A phenylalanine on a loop, with a glutamate close by, marks this site on an aldolase from Cyanobacteriota. A 63-residue minibinder faces it with two helices. Nothing here has been measured: the structures and all effects on binding are a model's predictions.

Target sequence: MIASLQQQPLLVVVRPDERDLAGQAGSGSLLDQLRLLQDSGLVHVEVAWRDHPLWSPFIRRLREACPQLLVGAASVVQREALAELADLDLRYAMSPCWDPILLDQARRQGILLVPGVFSPTEVMQAIRCGCRLVKLFPAATLGCRYWSRLLVPLGERPAVIAAGGLAVSDLEQWLSAGHDAVALGRRVIGPDGVDEHLLRWLQASPMERRCHPTG

Starting binder: DLDFEDYFDEDVDPDDPEDLFFFFMRLEASYASGDLGLSEEEYQEVKNQAREKLIEVYWEKYG

Here is the predicted structure of the unmutated complex.
């Protein structure tokens, strides 16, 4: 996970609705959009977990249609979600919450569970629990300088995914400001299709994207 | 069960992402000072509800 983010510091977050889970097919479907993104070079997709009998079948269809995507789950807050992820052999997930019991369970199941943080207290708790990757949310409200200005008494910070309210136009600024990756959501994939700026960014060479100096 | 909206102590617009973010900040500060009167387990339930709502509202407004 961390090594693949060093190669492509981007994740796309999707939240499948009832129609997506029910298997709506054809032009403009969520699976068609994700296939377009994969074919343009996207590596990382987070699929919001739901306690829904069609969620696992959706993940299986996604992995069959898009075998090059590294698929993980988002919004994981329950042990039941972790059990489902383990059955699907998913290797990473995002939790909106800091929960050390859930983090320990994920480690036992070989799942990298990435907690959501914003306060110095939450960051310190994540460090104390041995987290090496965290999700900073809500990034747009906090600003691109917040993470670099955050004082941590222990002096070290985990790798960070900036998430919440960001667009493709923010990628260069946020990565240059020291975020290890950026998560993009409904602004880049939704009923109106896939954002063409994202497709161009994915197809650009590393030089055209202004690669992070050390990443 | 606890309902995080019961802890709105001013005019919080539950559909405005900045209102929810500042509510979340105040909730964390109130717990830290002991003003909520909640056990740690109760606080985590309320906090988790608030964060899930914040993520939902950010998704709806910004993605």
């Amino acid at each position: 996970m961390i090594a693949s983010l060093q190669q492509q510091p981007l994740l796309v977050v999707v939240r499948p609705d009832e129609r997506d889970l029910a298997g709506q097919a054809g032009s403009g479907s969520l699976l068609d959009q994700l296939r377009l993104l994969q074919d343009s070079g996207l590596v990382h997709v987070e699929v919001a977990w739901r306690d829904h009998p069609l969620w696992s079948p959706f993940i299986r269809r996604l992995r069959e249609a898009c075998p090059q995507l590294l698929v993980g789950a988002a919004s994981v807050v329950q042990r039941e979600a972790l059990a489902e992820l383990a059955d699907l052999d998913l290797r990473y997930a995002m939790s909106p919450c800091w929960d050390p019991i859930l983090l320990d369970q994920a480690r036992r199941q070989g799942i990298l569970l990435v907690p959501g943080v914003f306060s110095p207290t939450e960051v310190m708790q994540a460090i104390r629990c041995g987290c090496r990757l965290v999700k900073l949310f809500p990034a747009a409200t906090l600003g691109c300088r917040y993470w670099s200005r955050l004082l941590v008494p222990l002096g070290e910070r985990p790798a960070v995914i900036a998430a919440g309210g960001l667009a493709v136009s923010d990628l260069e600024q946020w990565l240059s400001a020291g975020h290890d990756a950026v998560a993009l959501g409904r602004r880049v994939i939704g009923p109106d299709g896939v954002d063409e700026h994202l497709l161009r960014w994915l197809q650009a060479s590393p030089m055209e994207r202004r690669c992070h100096p050390t990443g | 069960d606890l309902d995080f909206e019961d802890y709105f102590d001013e005019d919080v617009d539950p559909d405005d992402p900045e209102d929810l973010f500042f509510f979340f900040m105040r909730l964390e500060a109130s717990y830290a000072s002991g003003d909520l009167g909640l056990s740690e387990e109760e606080y985590q339930e309320v906090k988790n509800q608030a964060r899930e709502k914040l993520i939902e509202v950010y998704w709806e407004k910004y993605g």

That phenylalanine is the target's F118, and the binder's first helix covers it. The second helix runs from the target's C97 past F137 to R186. Each step makes one swap in the reference, the best design so far.

## Step 1: I55A

What happens when I55A shortens a side chain on the second helix? Binding is predicted to improve, and this design becomes the reference. Alanine still touches the target's P96 and F137. Elsewhere, the binder's Q44 and N48 gain hydrogen bonds to the target's W98 backbone and D99, respectively, and F24 reaches target E122, although Y62 leaves target G165. Less bulk may let the helix settle differently.

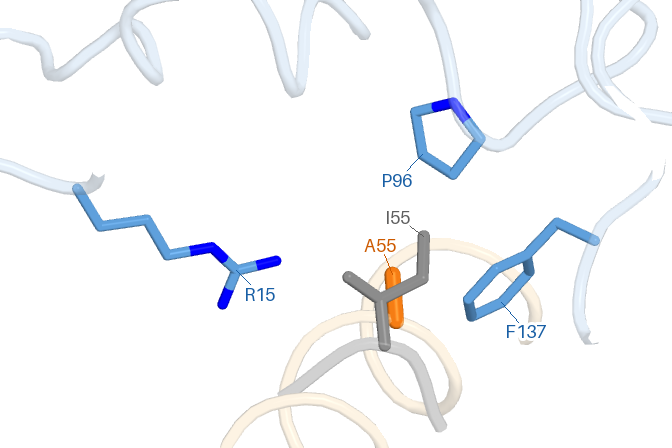
I55A, with the old side chain gray, the new one orange, and target R15, P96 and F137 blue. Throughout, dashed lines are the polar contacts of just the one model drawn; a bond that most other predictions lack is treated as absent in the text.

## Step 2: G63L

How does G63L, at the binder's tail, fare? It is predicted to destabilize the complex severely, so glycine stays. G63 only grazes the target's G165 and R186. The variant cannot be placed reliably on the target, so a need for glycine's smallness or flexibility is conjecture.

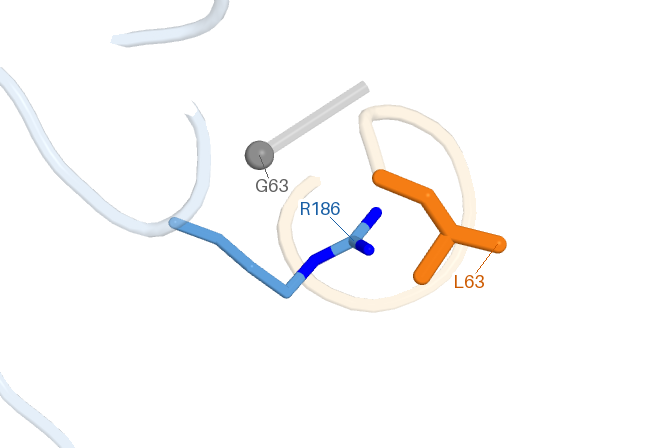
G63L, laid onto the earlier design's pose, beside target R186.

## Step 3: E60A

What does E60A do near the second helix's end? It is predicted to impair binding and is dropped. The backbone of E60 hydrogen-bonds to the target's R186, whereas alanine hardly meets that residue. The side chain may help indirectly, by positioning the backbone.

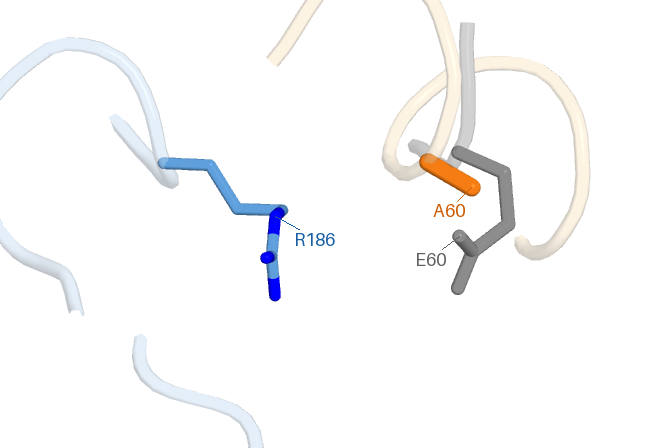
E60A beside target R186.

## Step 4: F21I

What if F21I takes a ring off the first helix? The swap is predicted to stabilize the complex and is kept. Isoleucine still lies against the target's F118, P138 and T141, but gives up L142. The binder's E28 and Y58 gain packing on target T121 and T141, respectively, while R51 loses its bonds to target G116 and E122. A compact hydrophobic group may fit this patch better.

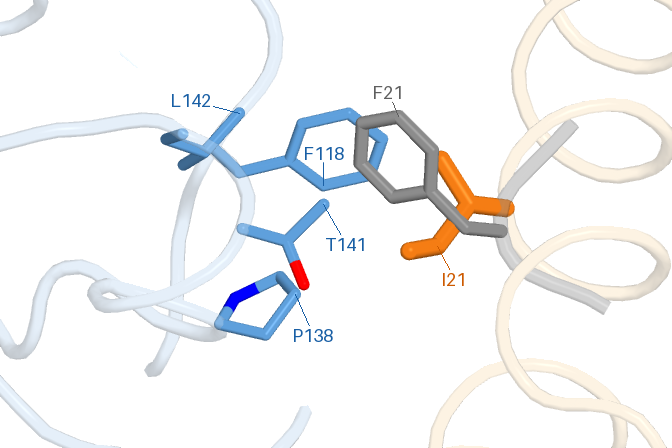
F21I among target F118, P138, T141 and L142.

## Step 5: E52V

And E52V, which removes a charge from the second helix? Predicted binding improves, and valine joins the reference. Both residues rest on the target's V77, whose nonpolar side chain probably suits another valine better than a carboxylate.

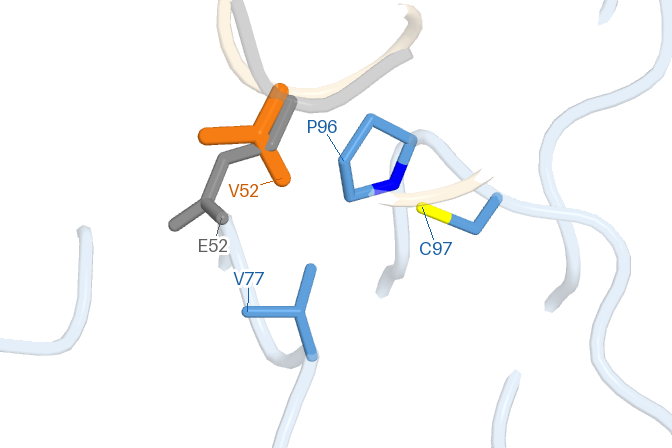
E52V with target V77, P96 and C97.

## Step 6: N48W

What follows when N48W puts a large ring on the same helix? The complex is predicted to be destabilized, and the reference stands. Asparagine touches the target's C97 and hydrogen-bonds to D99; tryptophan trades both for V77. The binder's Q44 also loses hold of target W98 and D99, and new packing by R51 and L54 apparently cannot compensate.

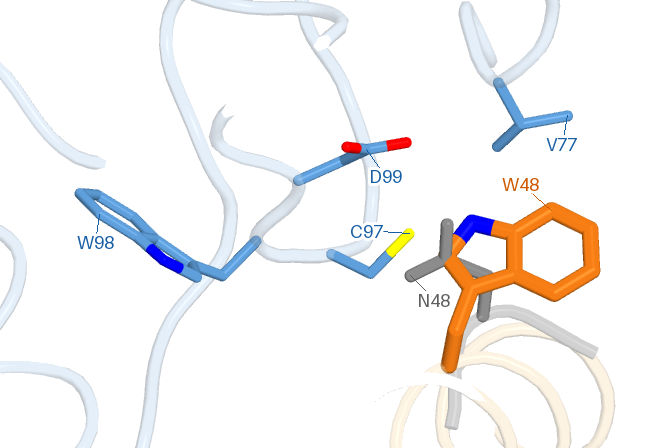
N48W with target V77, C97, W98 and D99.

## Step 7: N48R

How about a positive charge there, with N48R? This is predicted to impair binding, so asparagine remains. Arginine could in principle pair with the target's D99, but it only brushes V77, C97 and D99, and the binder's Q44 again loses its contacts. Opposite charges need suitable geometry to form a salt bridge.

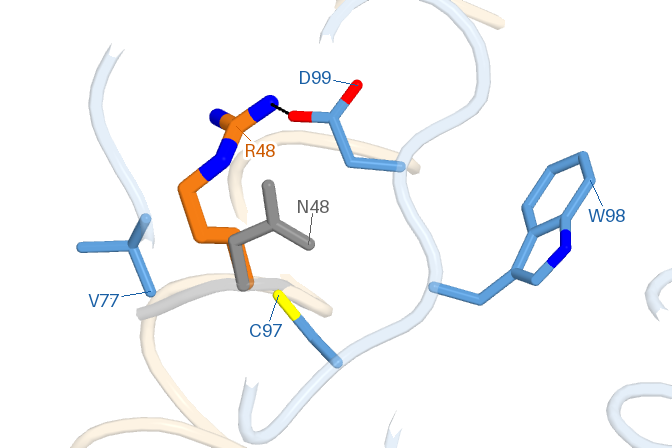
N48R near target V77, C97, W98 and D99.

## Step 8: Q44G

What comes of Q44G, one turn earlier? Predicted binding is about the same, and the reference keeps glutamine. Glycine gives up the hydrogen bond to the target's W98 backbone and the packing on D99, while the binder's E28 no longer sits close to the like-charged target E122. Either these changes offset each other, or Q44 contributes little.

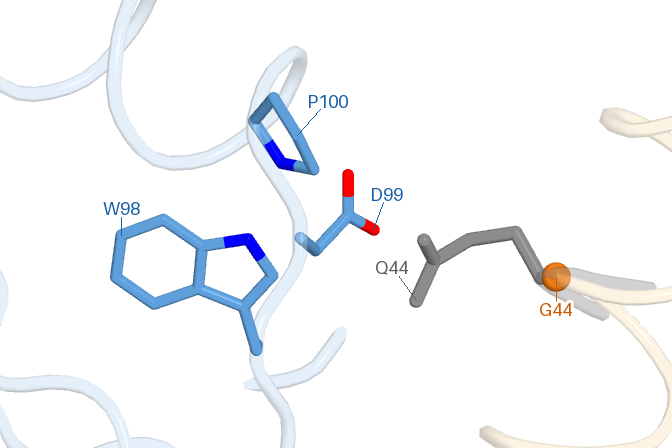
Q44G beside target W98, D99 and P100.

## Step 9: W59D

What does an acid do late in the second helix, in W59D? It is predicted to destabilize the complex, so tryptophan stays. The ring spreads over the target's V13, R15, G185 and R186. Aspartate forms salt bridges with R15 and R186, but leaves V13 and G185, and the backbones of binder positions 59 and 60 lose their bonds to R186. Broad packing and backbone placement seem to outweigh charge pairing.

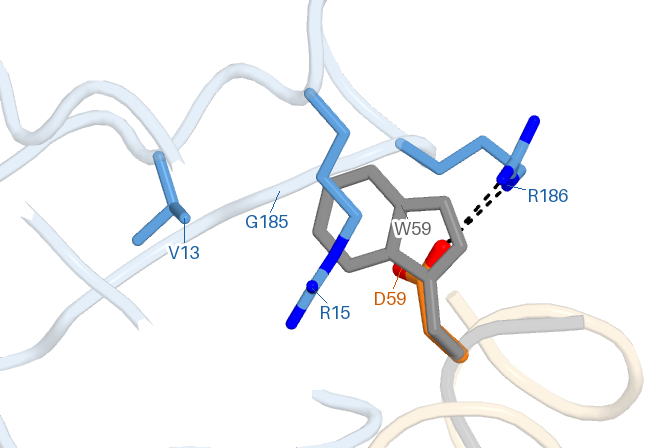
W59D among target V13, R15, G185 and R186.

## Step 10: E60D

Does the shorter acid of E60D make a difference? Hardly any is predicted, and the reference is unchanged. Aspartate preserves the backbone hydrogen bond to the target's R186, which suggests that glutamate's full length is unnecessary.

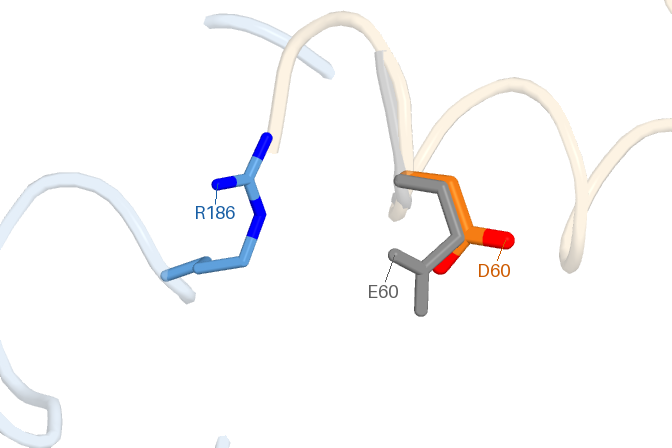
E60D next to target R186.

## Step 11: F24H

How does a more polar ring fare on the first helix, in F24H? The modelled complex is about as stable as before, so phenylalanine is retained. Histidine keeps contact with the target's F118 but not E122, which now pairs with the binder's K47. Binder R51 also shifts, from the target's F137 backbone to P96 and C97. Either ring appears adequate.

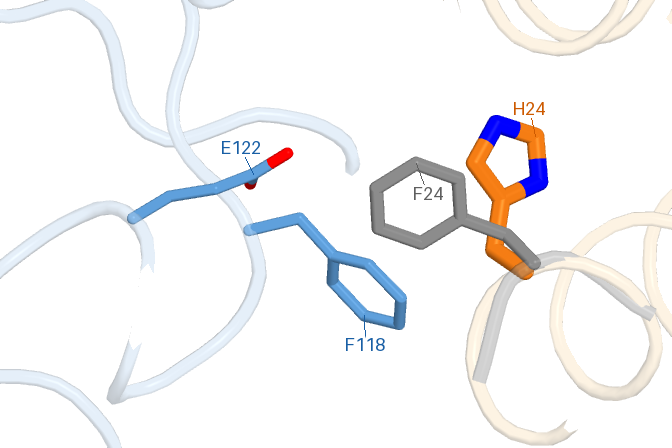
F24H with target F118 and E122.

## Step 12: E60Q

What if E60Q replaces the acid with an amide? Predicted binding holds level, and E60 stays. The backbone bond to the target's R186 survives, as with aspartate but not alanine. Polarity may therefore matter more here than charge.

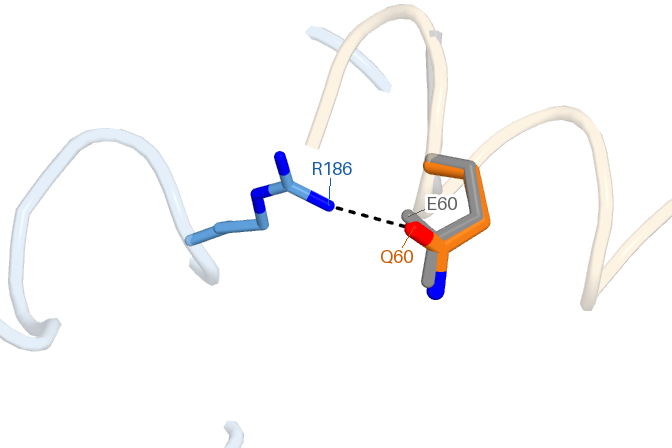
E60Q alongside target R186.

## Step 13: K47Y

Where does K47Y, on the second helix, lead? It is predicted to stabilize the complex and is carried forward. In the reference, lysine scarcely reaches the target's W98 and E122. Tyrosine lies against C97, W98 and E122, and hydrogen-bonds to both E122 and the W98 backbone. A rigid ring with a hydroxyl plausibly suits this partly polar surface.

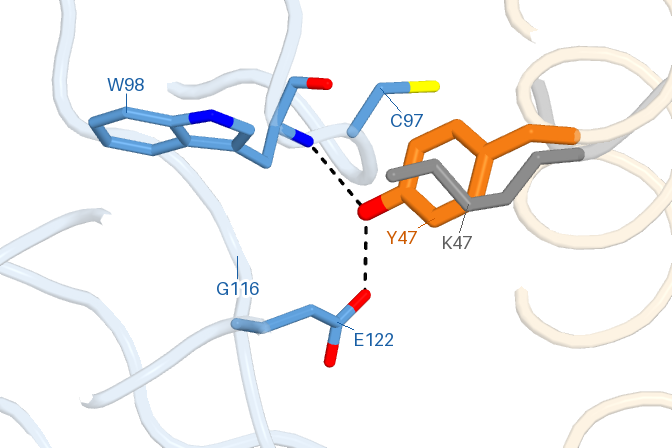
K47Y among target C97, W98, G116 and E122.

## Step 14: E28S

What is the effect of E28S on the first helix? Binding is predicted to be impaired, and glutamate remains. Although close to the target's negative E122, it hydrogen-bonds to S119 and touches T121. Serine makes no lasting contact, so the lost reach probably costs more than any relief from repulsion returns.

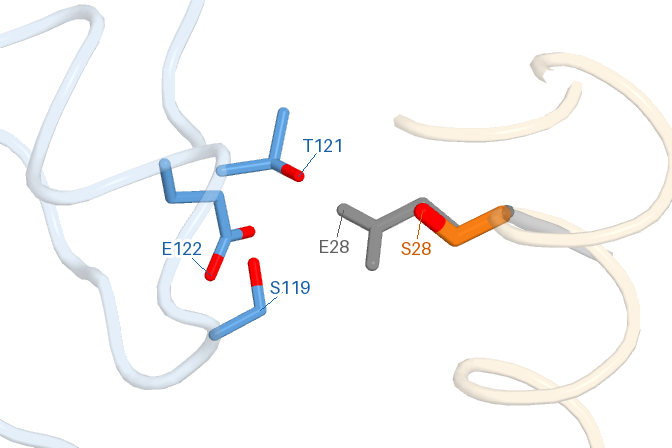
E28S near target S119, T121 and E122.

## Step 15: N48Y

What does a ring with a hydroxyl do in N48Y? It is predicted to destabilize the complex and is set aside. Like asparagine, tyrosine touches the target's C97 and hydrogen-bonds to D99. However, binder I21 comes away from target F118, and Q44 from target D99, suggesting that the bulk shifts the binder.

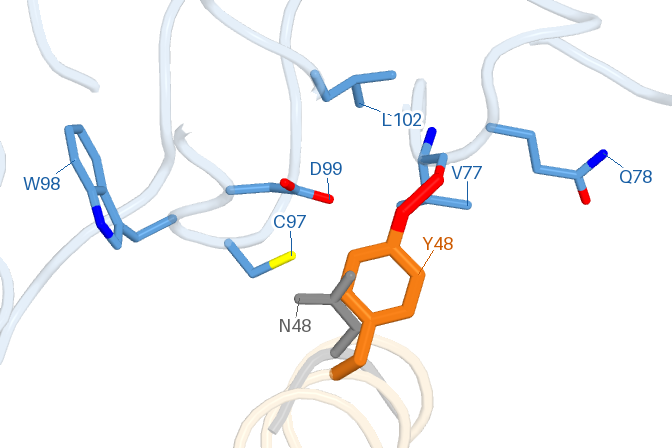
N48Y with target residues including V77, C97, W98 and D99.

## What the target wants

The best design carries F21I/K47Y/E52V/I55A. It is predicted to bind far better than the start, and its interface is modelled with confidence.

Final binder: DLDFEDYFDEDVDPDDPEDLIFFFMRLEASYASGDLGLSEEEYQEVYNQARVKLAEVYWEKYG

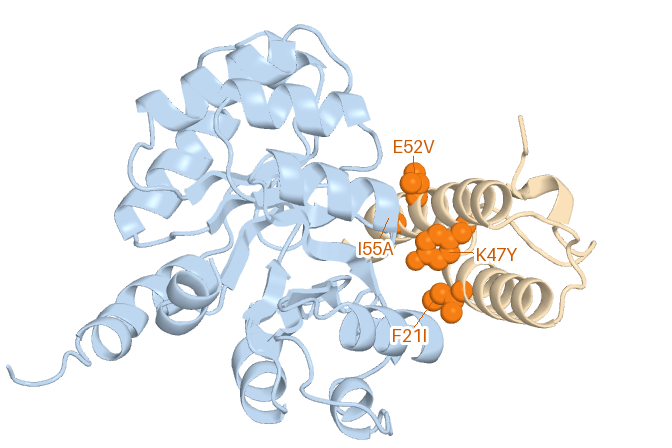
The whole final complex, with the target pale blue, the binder pale orange and the side chains changed from the start as orange spheres.

On the binder's first helix, the predictions favor a compact hydrophobic residue at 21 and a ring at 24 against the target's F118, plus glutamate at 28 to reach S119. On the second, they favor tyrosine at 47 and asparagine at 48 along the target's C97 loop, valine at 52 against V77, alanine at 55 beside F137, and tryptophan at 59 between R15 and R186. Binder position 60 accepts glutamate, aspartate or glutamine, and 44 tolerates glycine. The binder's M25, R51, L54 and Y58 also line the interface, though no swap tests them.

The predictions argue against larger residues at 48, serine at 28, aspartate at 59, alanine at 60 and, above all, leucine in place of the terminal glycine.